Q: The target is pyruvate synthase subunit PorC: MKEIRIHGRGGQGAVTAADIIAIAAFYDGKYCQSFPFFGTERRGAPVTAFARIDDKPIRVRCQIYEPDYVIVQDPTLLDVIDVAKGLKKEGMVIVNTEKSPEELKLETKARIKTINATKIALECLGVPIVNTSMVGAFSAATKEISLESLKKAIKKRFSEKLAEKNIKAVETAYNIMEAQL

The starting minibinder is: NKLEEVKKLLRIIKDGDAKEFRKFVRELPDKPDDDPELASFLRFAITALNQIRKYYKKNGKSDEELKEAIKDFLEYNKDDVEELAEYLEEEEKQ

Structure prediction before any mutation:
Amino acid sequence: MKEIRIHGRGGQGAVTAADIIAIAAFYDGKYCQSFPFFGTERRGAPVTAFARIDDKPIRVRCQIYEPDYVIVQDPTLLDVIDVAKGLKKEGMVIVNTEKSPEELKLETKARIKTINATKIALECLGVPIVNTSMVGAFSAATKEISLESLKKAIKKRFSEKLAEKNIKAVETAYNIMEAQL
Amino acid sequence: NKLEEVKKLLRIIKDGDAKEFRKFVRELPDKPDDDPELASFLRFAITALNQIRKYYKKNGKSDEELKEAIKDFLEYNKDDVEELAEYLEEEEKQ
Repeated sequence: MKEIRIHGRGGQGAVTAADIIAIAAFYDGKYCQSFPFFGTERRGAPVTAFARIDDKPIRVRCQIYEPDYVIVQDPTLLDVIDVAKGLKKEGMVIVNTEKSPEELKLETKARIKTINATKIALECLGVPIVNTSMVGAFSAATKEISLESLKKAIKKRFSEKLAEKNIKAVETAYNIMEAQL
Repeated sequence: NKLEEVKKLLRIIKDGDAKEFRKFVRELPDKPDDDPELASFLRFAITALNQIRKYYKKNGKSDEELKEAIKDFLEYNKDDVEELAEYLEEEEKQ
């Protein structure tokens, strides 16, 4: 079983990113689930979304405490929450930022990857909605979902106009992340 | 009323009305503590609008291209806003 935690702010589409991961995993012939988490003690708290992928039926329904992967859509969250909390040491965190992994000073033994998804989104979508670009980077970095299934998930999830732009953003992010590996 | 503000936002999004969206954001109270999910969205929306305007101005884009970009931005947020409205409706029934 692979467990993914996605951190974002409201309106950044963390829930949609989790759904797209789950749909792509389904097209890859895997079992999957996705769900949001809104309950926090602090008002105005960031949005958290979750996805699970497995070759076997998924019977758990609780939140994810020890993710294999973390996706951080907004780098300002690094200053307000511990995005690496519970992240397995053999796992990976992928952060939307202009900074290098070393510049983040993120406390984890897991692999740290970065991508300027905001730039990709502005160039490909004309808006700084980074969720699909981050999933493209996730696909390249982890290989947990295929690029082909990810493109199918986008076509299902978005209108034709927006799907074409998001496919370009995802392909761009995938290629950029793959070149870093 | 938080639910009414979220419903108004949904109508603006469904209409794709960039002008009404900017007005909506401008007219909201400065005290968003009563609705942390709406407040979080609005902080992101203000930041995103500023990034869109800066990027389009830097690249010499027209006012019509800017309006279309804001309309696209609103479409990307539609589902999150709908989920927020459903959540708030369920809370009021309790």

All structures and binding effects here are computed, not measured.

What does E37->Y, in the binder's helix 3, do?

A: The starting design has no reliable pose, so E37 has no contacts to describe. The variant ranks far better and becomes the working design. Y37 rests against target G10 and V47, suggesting that an aromatic ring suits this uncharged patch better than a carboxylate.

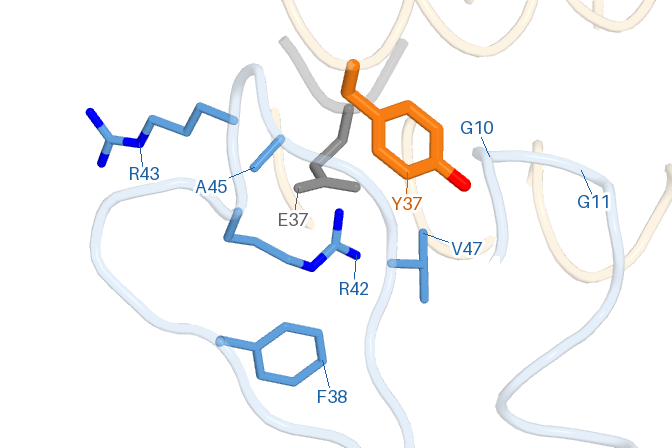
E37->Y near target G10 and V47, with the old side chain gray, the new one orange and target residues blue. Only one of the repeated predictions is pictured each time, with dashes for its possible hydrogen bonds; some don't hold up in repeat predictions, and the text doesn't count them.

Q: What about Y37->H + Y56->W + F73->V? Besides Y37's contacts, Y56 in helix 3 touches target G126 and hydrogen-bonds to its backbone, while F73 in helix 4 meets target V127 and I129.

A: This ranks far worse and is discarded. No dependable pose emerges. Smaller side chains at 37 and 73 may weaken packing, but the three effects cannot be separated.

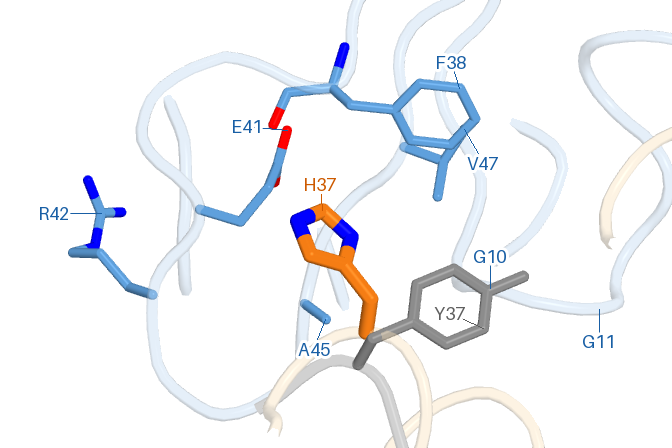
Y37->H near target G10 and V47.

Q: R43 in helix 3 lies near another positive charge, target R9. How does R43->Y fare?

A: It is expected to hurt, so R43 stays. Y43 touches target G44 and binder S40 gains a hydrogen bond to target A45's backbone, but binder D80 stops packing against target G11. That loss may outweigh any relief from repulsion.

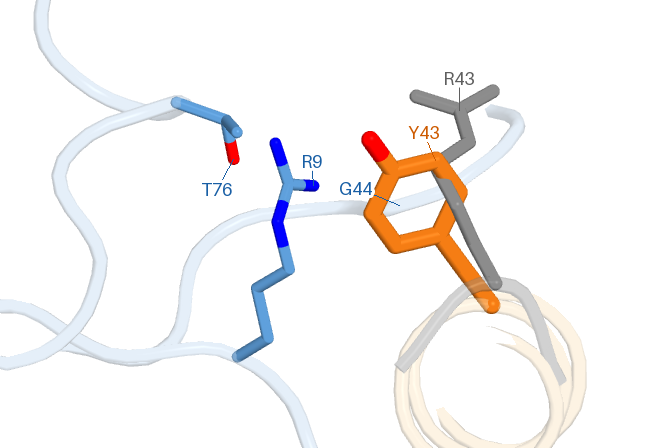
R43->Y beside target R9 and G44.

Q: And F41->H + Y55->Q + F73->K? In helix 3, F41 covers target G10 and G11, and Y55 meets target L122 and E123. F73 touches target V127 and I129.

A: The set is predicted to destabilize the complex greatly and is dropped. Its placement is uncertain, plausibly because polar side chains replace three large aromatic contacts.

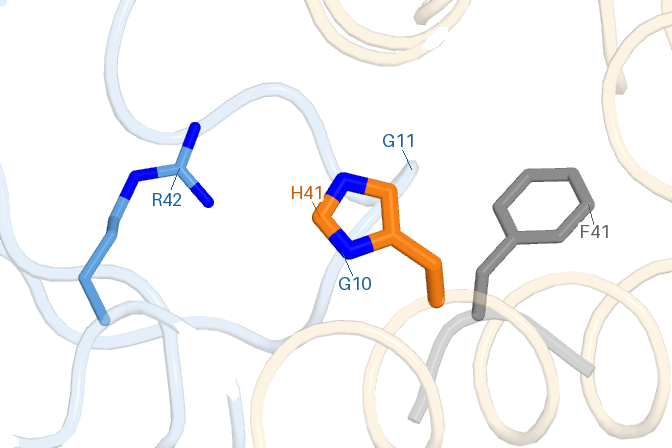
F41->H near target G10 and G11, with the variant overlaid on the earlier pose.

Q: What of F41->Y + Q51->M, both in helix 3? F41 lies on target G10 and G11, and Q51 on target P128.

A: The pair ranks better and joins the working design. Y41 keeps both glycine contacts, while M51 reaches target T118 as well as P128. Methionine may suit that proline's nonpolar surface, though either substitution could be responsible.

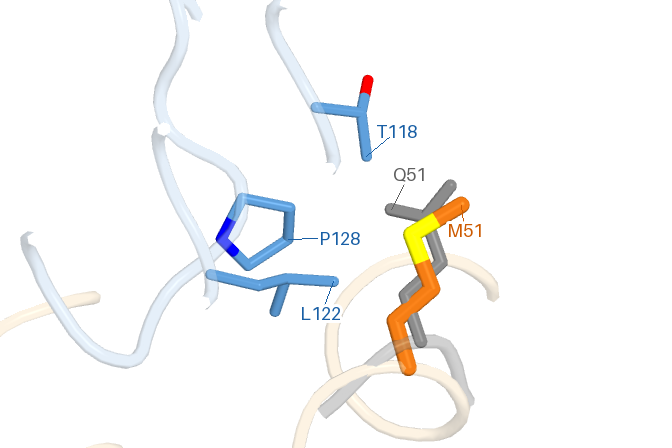
Q51->M near target T118 and P128.

Q: How about Y37->S + Y56->A + E68->Q? Y37 touches target G10 and V47, Y56 touches target G126, and E68 in helix 4 has no lasting contact.

A: It ranks far worse and is set aside. No trustworthy pose remains, probably because two contacting rings disappear.

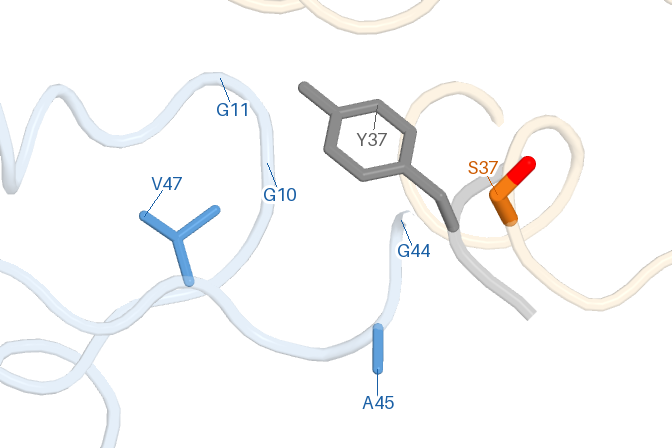
Y37->S near target G10 and V47, with the variant overlaid on the earlier pose.

Q: S40 in helix 3 hydrogen-bonds to target R9. What does S40->M do?

A: It is predicted to destabilize the complex, so serine stays. M40 gives up the bond and lies against target G44, A45 and P46. Its length may be awkward beside this loop.

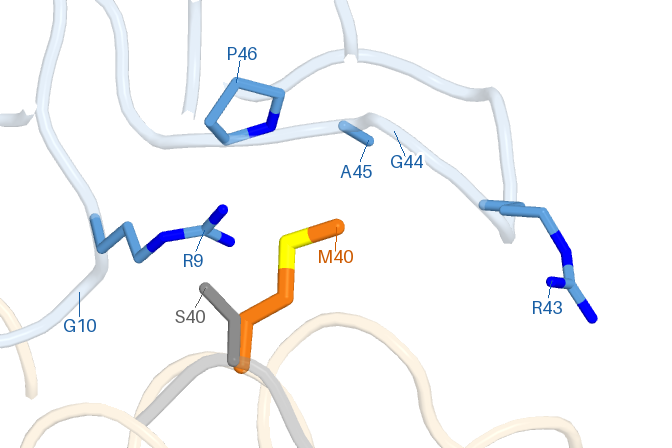
S40->M with target R9, G44, A45 and P46.

Q: And Y37->D + Y76->F? Y37 meets target G10 and V47. Y76 in helix 4 nestles among target V127, I129, F158 and L162 and hydrogen-bonds to N166.

A: The pair is expected to hurt badly and is not kept. The binder cannot be placed reliably. Trading a ring for a charge at 37, removing the bonding hydroxyl at 76, or both could explain this.

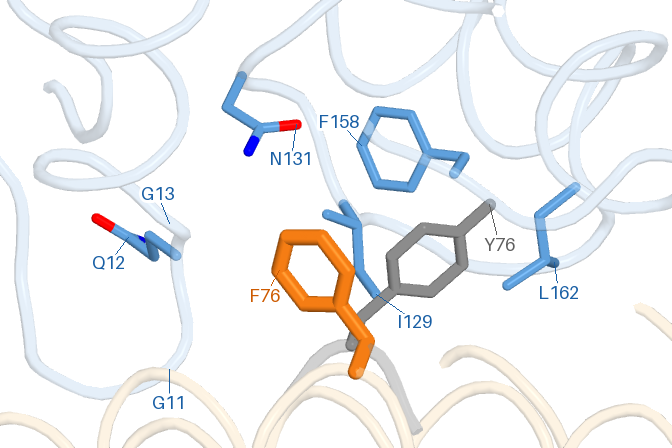
Y76->F near target I129, F158 and L162.

Q: D72 in helix 4 forms salt bridges with target K161 and K165. What happens with D72->E?

A: The variant ranks worse, so D72 remains. E72 pairs only with K165. The charge is unchanged, so aspartate's shorter reach probably fits the two lysines better.

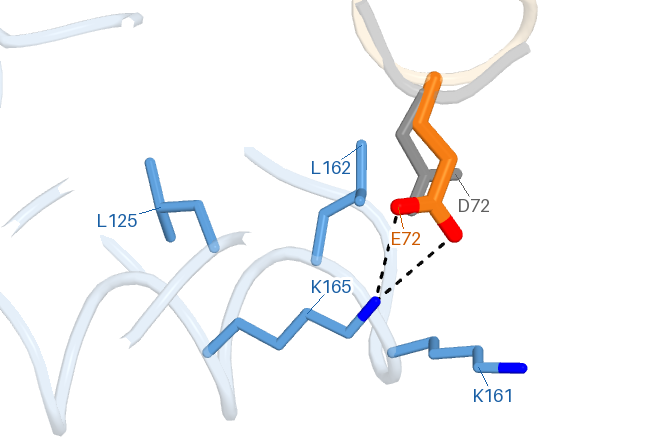
D72->E beside target K161 and K165.

Q: In helix 3, A48 touches target P128 and Y55 touches target L122. What about A48->I + Y55->H?

A: It is predicted to destabilize the complex strongly and is dropped. Neither new residue holds a contact, and the binder shifts, separating its Y37, S40 and Y41 from target G10, R9 and G11, respectively. Isoleucine may crowd P128, or histidine may replace tyrosine poorly.

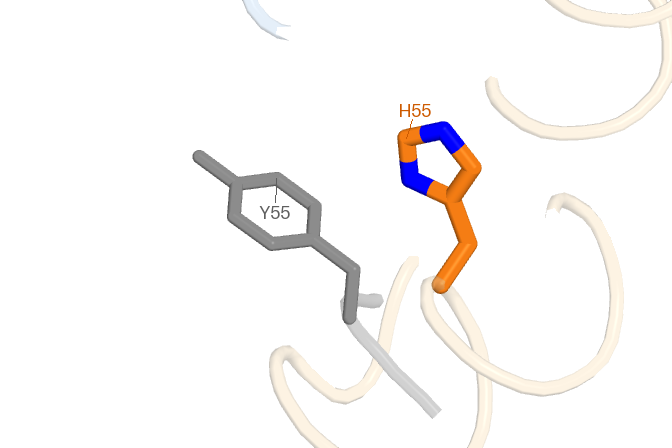
Y55->H, with the old binder overlaid on the new pose and no target residue near enough to draw.

Q: What does E68->Q do alone, given that E68 has no steady target partner?

A: The ranking is essentially unchanged, and E68 stays. Q68 also lacks a partner. Binder S40 gains a bond to target A45's backbone, while binder D72 loses target K161. The earlier setback involving E68->Q therefore probably comes from Y37->S, Y56->A or both.

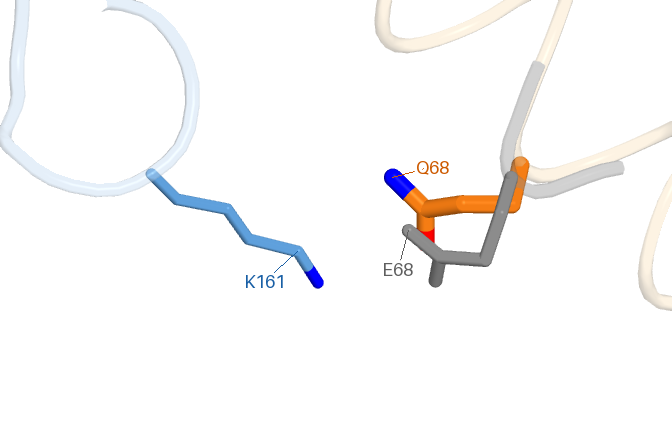
E68->Q near target K161.

Q: How does F44->Y + A69->V + D72->L fare? F44 in helix 3 contacts target R9, G11, Q12 and I129. In helix 4, A69 grazes target G126 and V127, and D72 bridges target K161 and K165.

A: It ranks far worse and is discarded. In a shifted pose, Y44 meets target G10, V69 has no lasting contact, and L72 touches target V127 and L162. Losing the salt bridges likely contributes, though added bulk at 44 or 69 may too.

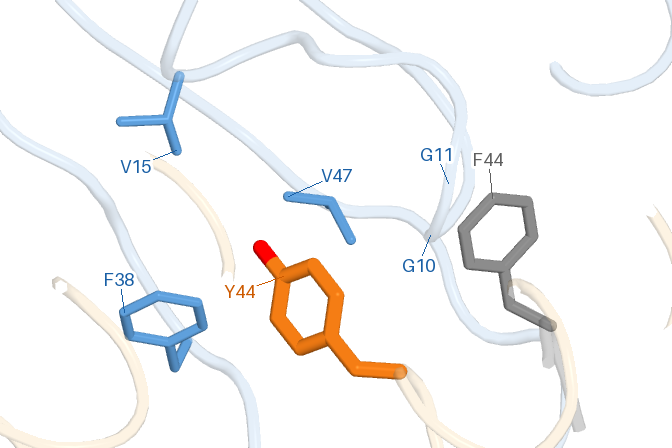
F44->Y near target G10 and G11, with the old binder overlaid on the new pose.

Q: And E68->P + D80->E + E83->D, all in helix 4? E68 has no partner, D80 touches target G11 and hydrogen-bonds to the backbone of G11, Q12 and G13, and E83 leans on target F38.

A: These are expected to hurt greatly and are left out. E80 bonds only to G11, while P68 and D83 hold no target contact. The loop may need aspartate's exact reach, and proline may also disturb the helix.

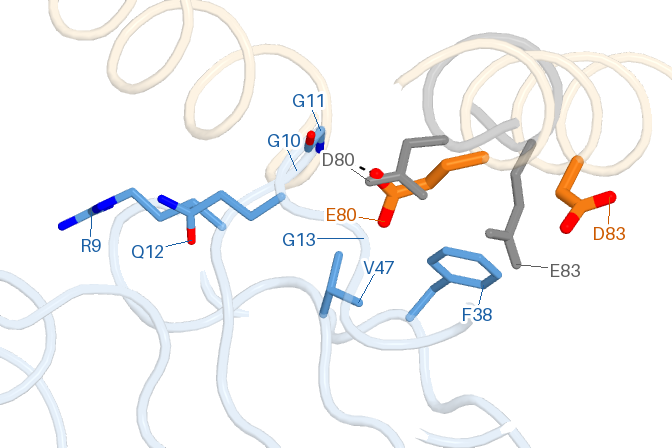
D80->E + E83->D near target G11, Q12, G13 and F38.

Q: What about I52->P + D72->E + F73->L? I52 in helix 3 covers target V127 and P128, D72 pairs with the target lysines, and F73 meets target V127 and I129.

A: The variant ranks far worse and is dropped. The binder moves: P52 loses contact, E72 touches target L162 without salt bridges, and L73 only brushes target G11 and I129. D72->E is unfavorable alone, and a helix-breaking proline and a lost ring plausibly compound it.

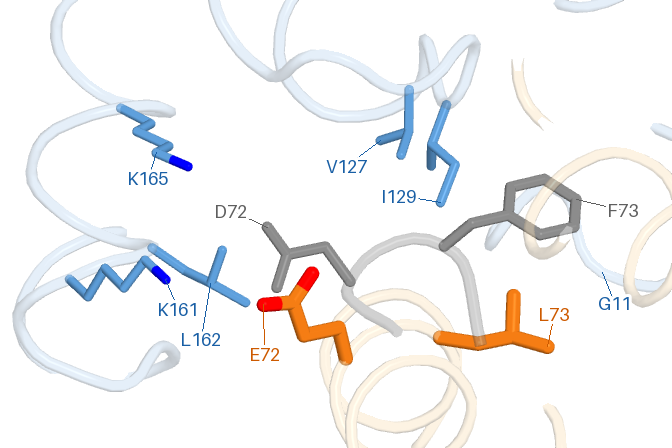
D72->E + F73->L near target I129, K161, L162 and K165.

Q: D79 in helix 4 forms a salt bridge with target R157. What follows from D79->R?

A: Little change is predicted, and D79 stays. R79 touches target V15 and pairs with target D19, but sits near the positive R157. Attraction and repulsion may roughly cancel.

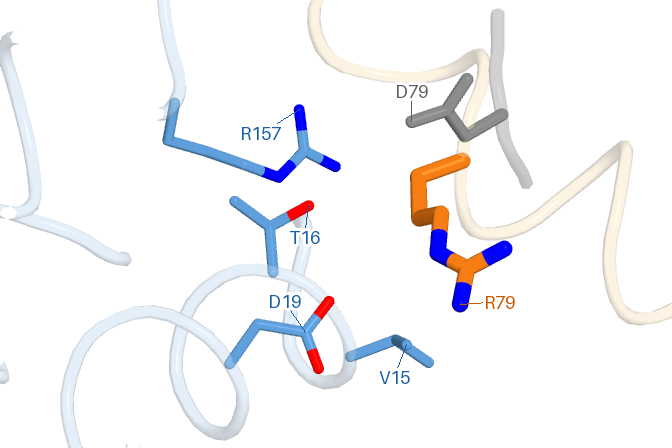
D79->R among target V15, D19 and R157.

Q: And S40->A, at the serine that bonds to target R9?

A: It ranks about the same, so S40 remains. A40 skims target G44 and A45, binder Y37 loses target G10, and binder R43 no longer sits close to R9. The hydrogen bond seems dispensable, which points to size as methionine's problem.

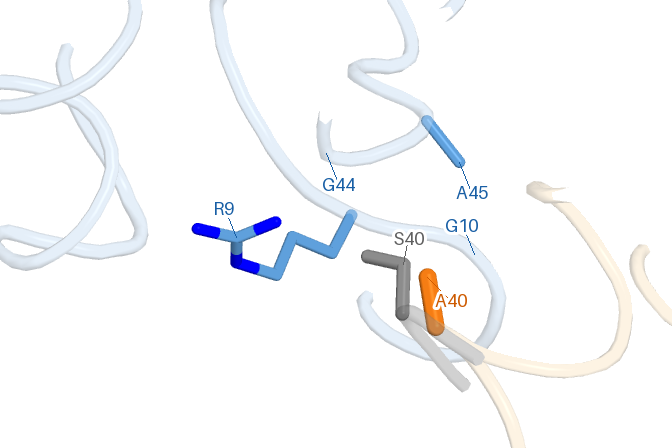
S40->A beside target R9, G44 and A45.

Q: Y56 rests on target G126, and A69 grazes target G126 and V127. How does Y56->W + A69->S do?

A: It is predicted to destabilize the complex substantially and is not kept. S69 settles against G126, but W56 holds no contact. Binder E83 gains a salt bridge to target R43, while binder Y37 and S40 lose target G10 and R9. Either larger side chain might disturb the fit around G126.

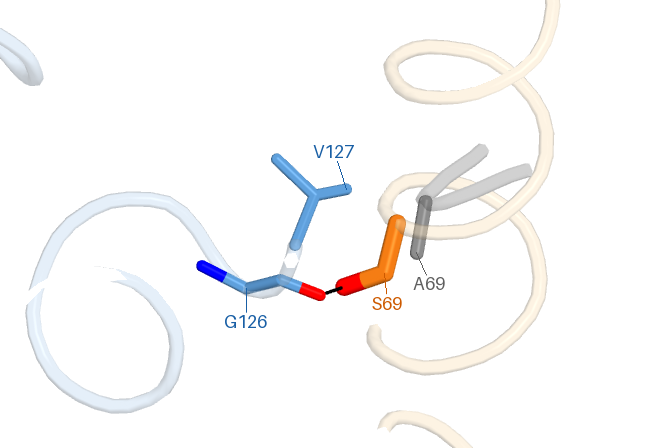
A69->S beside target G126 and V127.

Q: What about F21->Y + P29->A + N77->Q? F21 and P29 in helix 2 have no steady target contact, and N77 in helix 4 touches target G11.

A: The set is predicted to stabilize the complex greatly and enters the working design. Q77 still touches G11 and adds a hydrogen bond to its backbone. Binder Y37 trades target G10 for A45 and a bond to G39's backbone, binder E83 gains target V15, and binder M51 loses target T118. Glutamine's reach may help, but Y21 and A29, still without target contacts, could contribute through the fold.

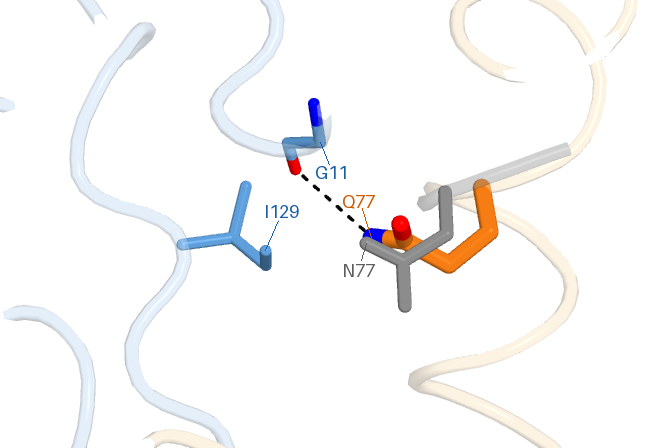
N77->Q near target G11 and I129.

Q: Which design ranks best overall?

A: The one carrying F21->Y + P29->A + E37->Y + F41->Y + Q51->M + N77->Q, which ranks far better than the start and has a confidently predicted interface: NKLEEVKKLLRIIKDGDAKEYRKFVRELADKPDDDPYLASYLRFAITALNMIRKYYKKNGKSDEELKEAIKDFLEYQKDDVEELAEYLEEEEKQ

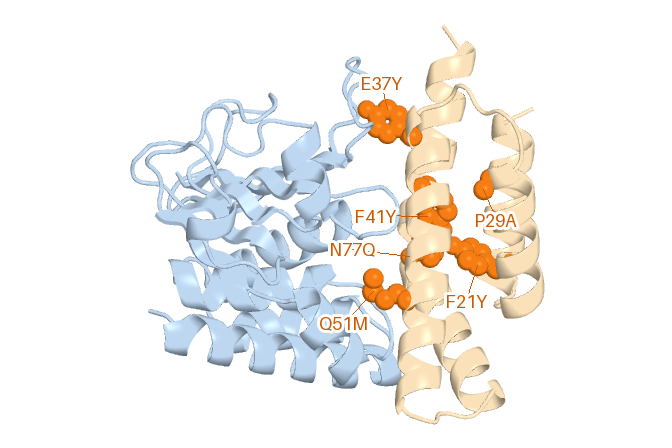
The final complex, with the target pale blue, the binder pale orange and substituted side chains as orange spheres.

Q: What does this target want from a binder?

A: The predictions favor an interface on helices 3 and 4. Binder aromatics Y37, Y41 and F44 cover the target loops around G11 and F38, with the clearest evidence for Y37. Binder A48, M51, I52, Y55, Y56, F73 and Y76 supply nonpolar surface along target L122 to I129, although their support comes from combined substitutions.

Polar side chains appear to need a particular reach: aspartate at 72 for target K161 and K165 and, less certainly, glutamine at 77 and aspartate at 80 for the backbone around target G11. Position 40 favors a small residue, while 68 tolerates glutamine and 79 arginine.

The predictions disfavor methionine at 40, tyrosine at 43 and glutamate at 72, along with combinations that strip interface rings, enlarge A48 or A69, or put proline into the contacting helices.